# Designing a nanobody against a Vibrio zonular occludens toxin domain protein

The target is a zonular occludens toxin domain-containing protein from Vibrio, possibly a single domain of it. The binder, a 123-residue nanobody, sits on a largely helical site where aromatic and aliphatic side chains lie alongside lysines.

Target sequence: MSVHHSGRHYGAFDAAIDSVYEVRLMIYAIAGRPGGGKTYEAVAYHIIPAIKDGRKVITNITLNIDWFVKVFGEDVRELIKIVDGRLTDFGSTSRPFSQIEDYSDEWRNEKGQGPLYVVDEAHMSLPSRGLAAPILEWYSIHRHYGVDIILLTQNIRKVHRDIKDMIEVTYRCTKNTAMGSTSSYTKKV

Starting binder: QVQLQESGGGLVQAGDSLRLSCAASGRTSSIIIMGWFRQAPGKEREFVAASLPIELIADSVKGRFTISRNNAKNTVYLQMNSLKPEDTAVYYCVADVLTDGGYLSGLGDFAYWGQGTQVTVSS

Co-folded model of the target and the binder:
């Protein structure tokens, strides 16, 4: 649980530790204005640690894969999957994560845990109107797939109501430009 | 913008320790990440360490180098223990800031680079 503290571990806890902790599979939201730190929070506090721990990440964030290769080595390419828009039956392009096939990855670690999904602009991919029923079902049973899900949005109210009802923790980011701190944003739960 | 100033380099013997410092100045309130790259003669720049919410250390120096950061001073430190001749390189301080997308990218790997400080390890 990344509630507001920082830890270099988790949990401040704590801790993650190591393999002794039971992993709670969550749907988690990061909300805030553009430039308020949402993508940095997702990358620095969730994606990079997941990759360091050997967990596959599936996201529509435009990650600099070469950065990850230089830091973690070539094998990291197998732990990062970028979801782009998909060509539909008549040649149009869907939003990332708006088609059920975007959720079909079968990667698992040795404990049966699946990937971390990080969905940027979730209000566009999971709209309050027109969300396909199979996607809604996938989210409702995400623990069956062993996944954790992070939804980033500047407008949580535009996300489908049933998805919002499944969010266990909402995390708000604002840029802290007034305080002389070396951190350029503040995280509030 | 942001300026980075390294210090602490020099000539040491194999087995010695050395501590590099890098102070950031300018518009430092936006700096999120600070770290180090190095470049040995005739080789490409190589990641060494970065201070983020977690600390990242390159495998080639894990167990010998550690990174720490003093946010109040906008300063990052690289503690280099058990130095070897193959650690000889120019060490560059790097920093990155919060972008609209929050991406970890800049010219090469980071948005800001120091001028570098030479570390030479003789046997």

Numbering runs sequentially along each chain rather than by an antibody scheme. All structures and binding effects here come from computation, not measurement.

Initially, binder I32 (CDR1) and L98 (CDR3) rest against target Y40. In CDR2, P53 meets target A44 and Y45, L52 meets I48, and L56 spans I48, K52 and F72. In CDR3, L104 and F110 contact target W67, while D109 forms a salt bridge with target K70. Mutations are always in the binder, and each mutant is compared with the parent sequence, the best design so far.

1. Predicted binding verdict for P53I, L56Y and G101S: greatly worsened. The mutant cannot be placed reliably, so its contacts are unknown. Isoleucine removes proline's backbone constraint beside target A44 and Y45, and tyrosine may crowd target I48 and F72. Binder G101 only grazes the target in the parent sequence.

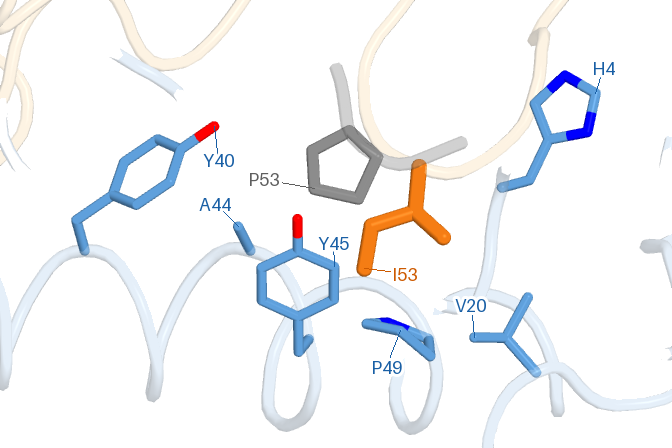
P53I near target Y40, A44, Y45 and P49, with the old side chain gray, the new one orange and target residues blue. Dashes in these pictures mark polar contacts in a single prediction; the text follows the consensus of the predictions, so the two can differ.

2. Trying P53L, G102T and L104F makes binding drop sharply, per the model. No dependable pose emerges. Proline is again lost, threonine restricts a flexible glycine position near target T39 and Y40, and a ring replaces the leucine on target W67. Any of these could contribute.

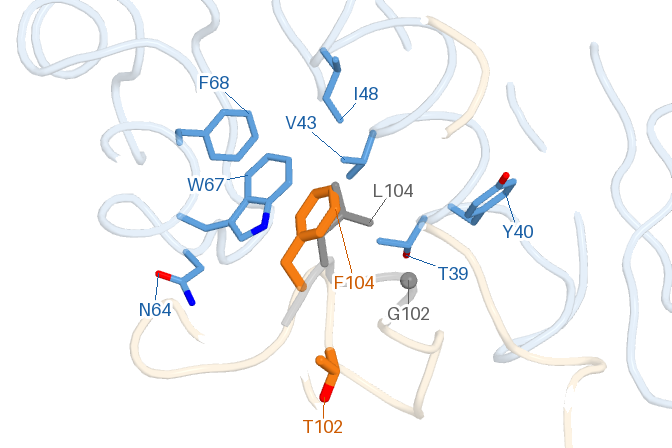
L104F and G102T with target T39, Y40, V43 and W67.

3. Note that P53N, L56I and F110Y are expected to weaken the complex severely. The bound geometry is uncertain. Polar asparagine may suit target A44 and Y45 poorly, while the other mutations alter side chains lying against target F72 and W67.

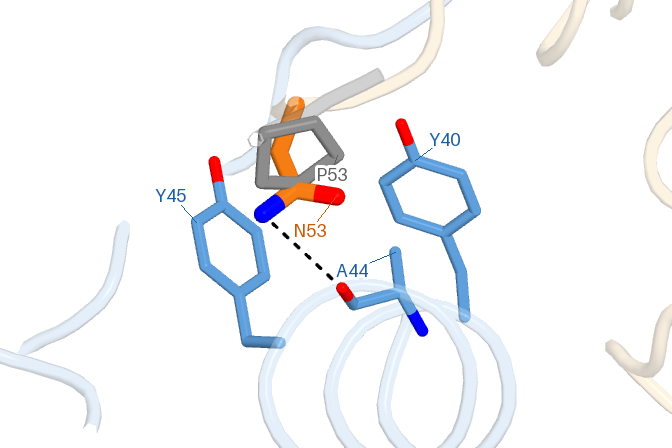
P53N with target Y40, A44 and Y45.

4. If S29F, D100S and F110Y are tested, they are predicted to come out far behind the parent sequence. Again there is no trustworthy pose. Binder S29 and D100 make only marginal contact, so suspicion falls on the hydroxyl added at 110, beside target W67, though nothing isolates it.

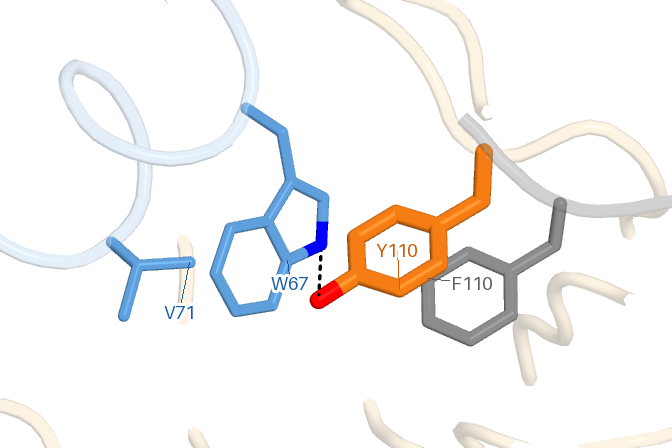
F110Y with target W67 and V71.

5. With I33F, E55N and L104F introduced, predicted affinity rises. The binder shifts, and F33 reaches target W67, whereas I33 has no steady partner. F104 leaves W67 to lie against target T39, Y40 and V43, with a backbone hydrogen bond to T39. N55 keeps the backbone bond to target K52. The two new rings plausibly cover more hydrophobic surface. In this pose, binder L52 also meets W67, and D109 loses its salt bridge. This mutant becomes the parent sequence.

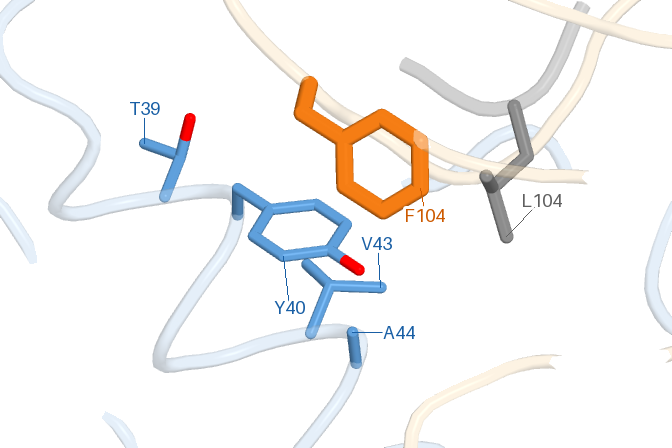
L104F with target T39, Y40, V43 and A44, the old binder overlaid on the new pose.

6. Modelled binding after I32M, L52Y and D100P deteriorates. The pose moves, and M32 loses isoleucine's packing and backbone hydrogen bond with target Y40. Y52 trades target W67 for A44 and Y45, hydrogen bonding to the A44 backbone, while position 100 still has no steady contact. Binder F104 gains target I48, but L56 loses F72. The lost aromatic partners seem to outweigh the gains.

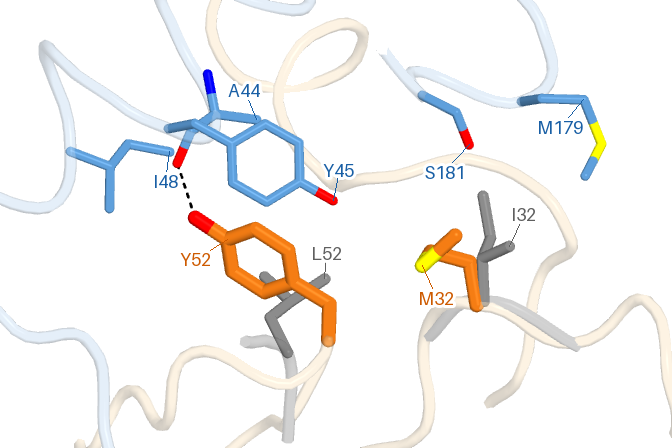
L52Y and I32M with target A44, Y45, I48 and M179, the old binder overlaid on the new pose.

7. Predicted binding verdict for F104S, L107I and D109W: worsened. Small, polar serine gives up the ring's hold on target T39, Y40 and V43. As the binder repositions, residue 107 leaves target N64 and W67 for Y40, V43, I61 and L63, adding a backbone bond with T62. W109 meets target V43 and N64, where aspartate only brushes K70. These new contacts apparently fail to compensate.

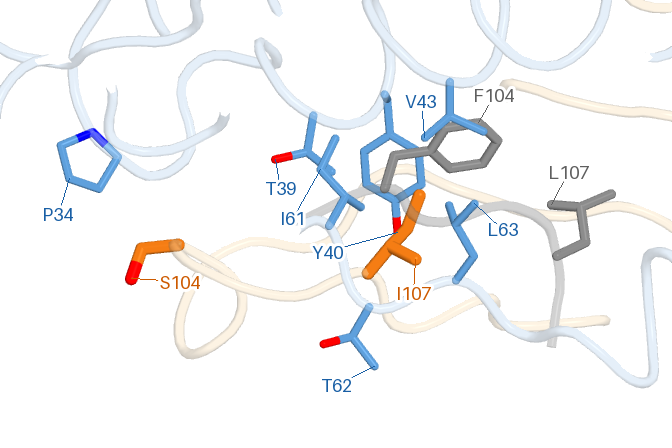
L107I and F104S with target T39, Y40, V43 and T62, the old binder overlaid on the new pose.

8. Trying L56T, L98V and Y103R sends computed binding far down. Smaller, more polar threonine loses leucine's packing on target I48 and F72, a likely cost. In the shifted pose, V98 gains target T39 and binder I32 gains V43 and A44, without rescuing the mutant. Position 103 stays peripheral.

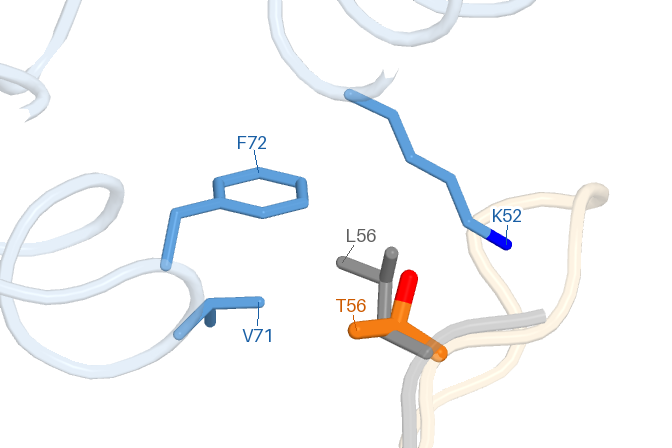
L56T with target K52, V71 and F72, the old binder overlaid on the new pose.

9. Note that L52F, S105R and G106S are expected to weaken the complex. F52 leaves target W67 for A44 and I48. R105 gains a backbone hydrogen bond to target N64, which position 106 still only skims. Both aromatic replacements at 52 lose W67, suggesting that leucine fits there better.

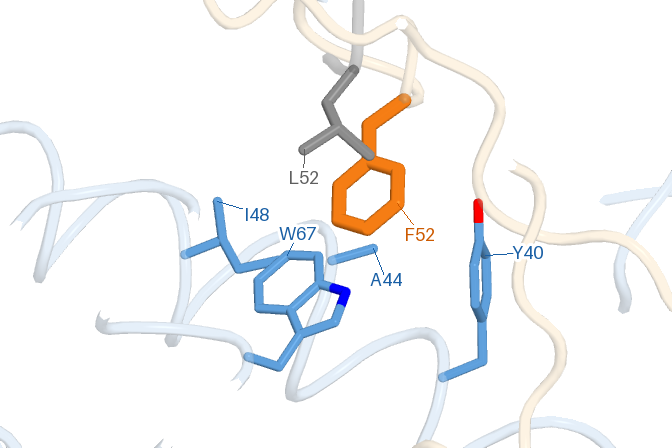
L52F with target Y40, A44, I48 and W67.

10. If L52R, L56F and S105T are tested, the prediction puts them far behind the parent sequence. No reliable complex is found. Arginine brings charge to a nonpolar contact with target W67, and phenylalanine may be too bulky between target I48 and F72. Binder S105 has little contact to lose.

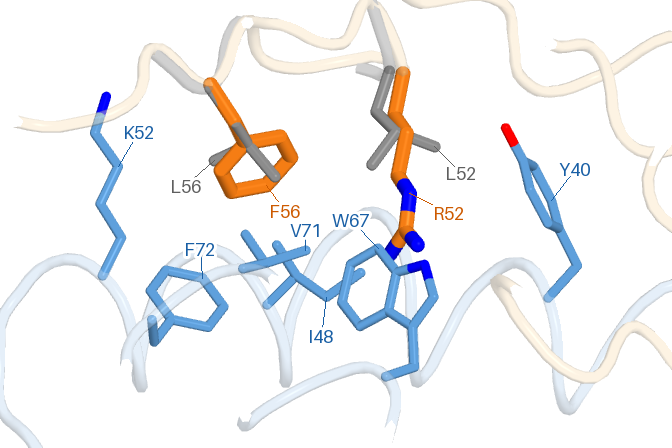
L56F and L52R with target I48, W67 and F72, the mutant overlaid on the earlier pose.

11. With L56V, S105K and F110V introduced, predicted affinity falls steeply. The new contacts cannot be assigned, but both valines shorten side chains that reach the target, 56 toward I48 and F72, and 110 toward W67. Being hydrophobic may not suffice without that reach.

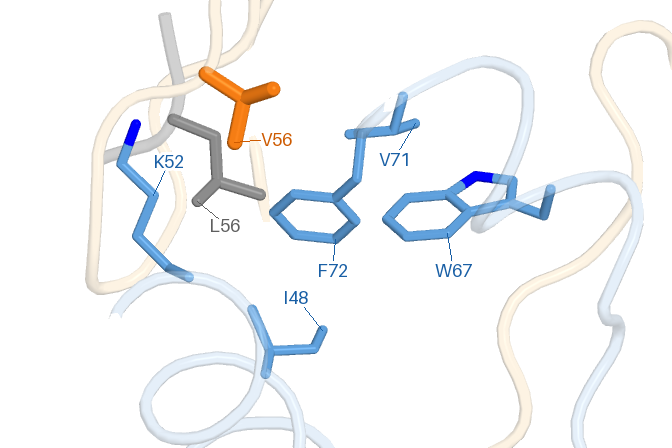
L56V with target I48, K52, V71 and F72.

12. Modelled binding after N55D, S105P and L107F remains comparable. F107 preserves leucine's packing on target W67 and its backbone bond to N64. As the pose shifts, D55 loses the bond to target K52, P105 has no steady contact, and binder I54 gains target I48. These changes may cancel, and the parent sequence is kept.

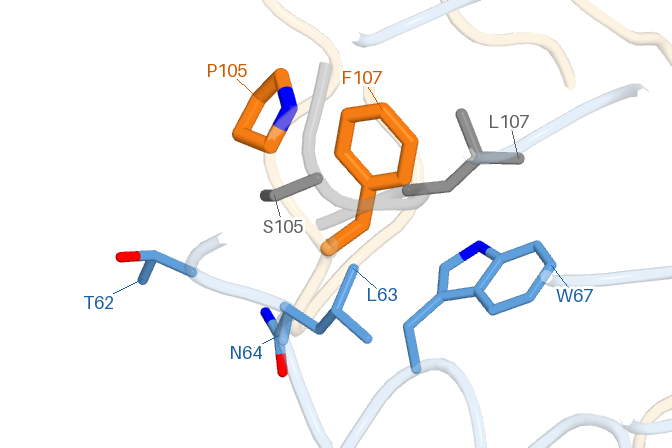
L107F and S105P with target T62, L63, N64 and W67.

13. Predicted binding verdict for N55E, D96G and L98R: improved. Position 55 returns to glutamate with the same backbone bond to target K52. Neither residue at 96 contacts the target steadily, and R98 loses leucine's faint touch on target Y40 and S183. The contacts at these positions do not explain the gain, which could be an indirect effect on CDR3 shape. This mutant becomes the parent sequence.

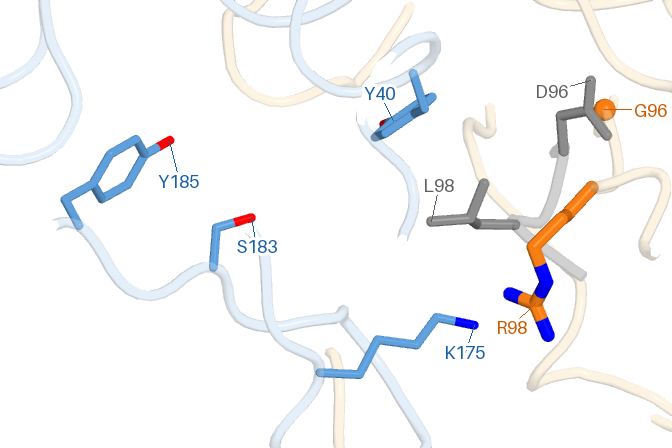
L98R and D96G with target Y40, K175, S183 and Y185.

14. Trying S29V, L56V and F110W makes binding drop heavily, per the model. The mutant's placement is unreliable. Valine again shortens the contact with target I48 and F72, and tryptophan may overfill phenylalanine's space against target W67 and K70. Binder S29 merely grazes target A178.

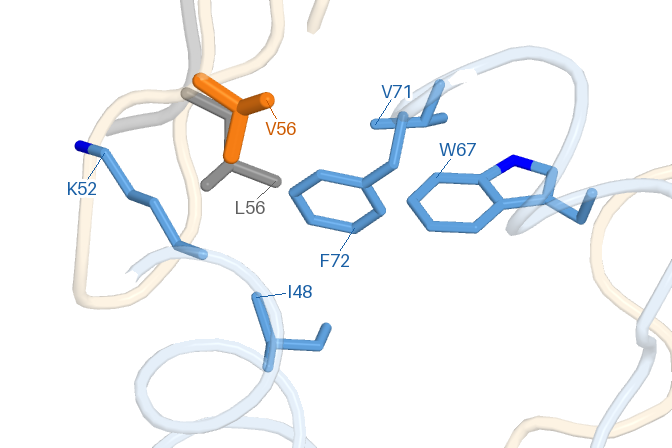
L56V with target I48, W67, V71 and F72.

15. Note that L52V, L56F and L107F are expected to weaken the complex greatly. No convincing pose remains. In the parent sequence, these leucines together cover target Y40, V43, I48, W67 and F72. L107F is tolerated in mutant 12, which points toward the other mutations, although L107 now packs more broadly and may be harder to replace.

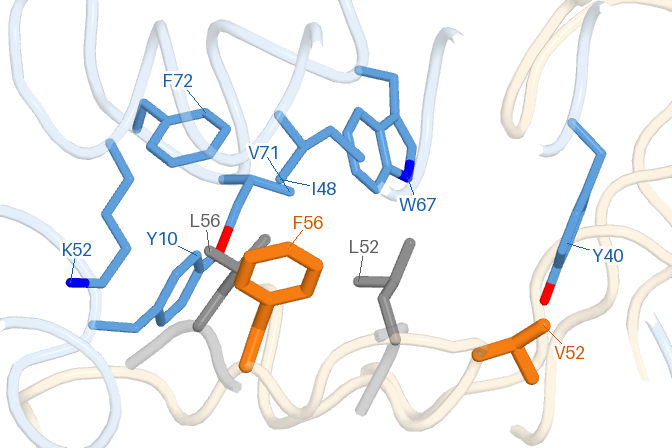
L56F and L52V with target Y40, I48, W67 and F72.

16. If I32L, P53G and F110L are tested, they are predicted to finish far behind the parent sequence. Without a dependable pose, explanations stay tentative. Glycine removes the ring against target A44 and Y45 and may loosen CDR2, while the leucines reshape side chains facing target Y40 and W67.

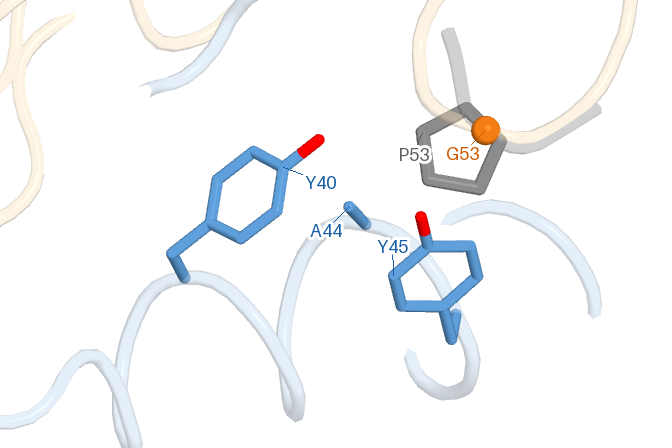
P53G with target Y40, A44 and Y45.

The best design is mutant 13, which differs from the start by I33F, D96G, L98R and L104F. It is predicted to bind far better than the starting binder, with moderate confidence in its modelled interface.

Final binder: QVQLQESGGGLVQAGDSLRLSCAASGRTSSIIFMGWFRQAPGKEREFVAASLPIELIADSVKGRFTISRNNAKNTVYLQMNSLKPEDTAVYYCVAGVRTDGGYFSGLGDFAYWGQGTQVTVSS

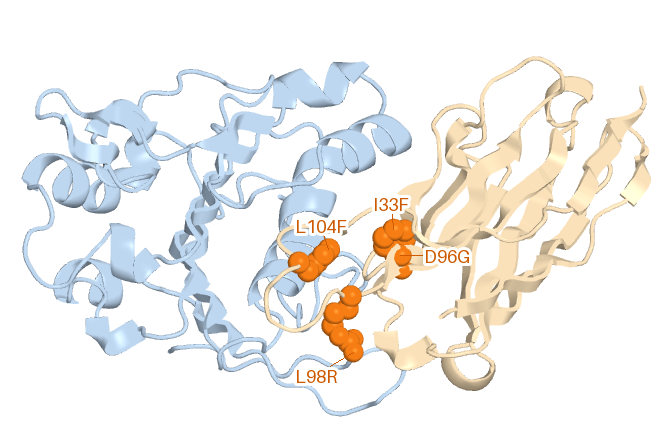
The final complex, with the target pale blue, the binder pale orange and side chains that differ from the start as orange spheres.

The predictions favor close hydrophobic coverage of the target's helices. Binder F33, L52, L107 and F110 gather around target W67, while I32 and L107 cover Y40. In CDR2, they favor rigid proline at 53 against target A44 and Y45, and leucine at 56 against I48 and F72. Hydrogen bonds run from the binder's backbone at 32, 55 and 108 to target Y40, K52 and N64, respectively, and position 55 accepts glutamate or asparagine. F104, G96 and R98 arrive in favorable combinations, but none is a main contact in the final model or earns individual credit.

The predictions argue against replacing binder P53, L56 or F110, even conservatively, since every mutant that does so fares far worse. Mutants altering I32 or L52 also fall behind. Because the mutations come in groups, these are recurring patterns rather than isolated effects. The favored approach is to preserve those fitted side chains and add packing beside them, without trading existing contacts for new ones.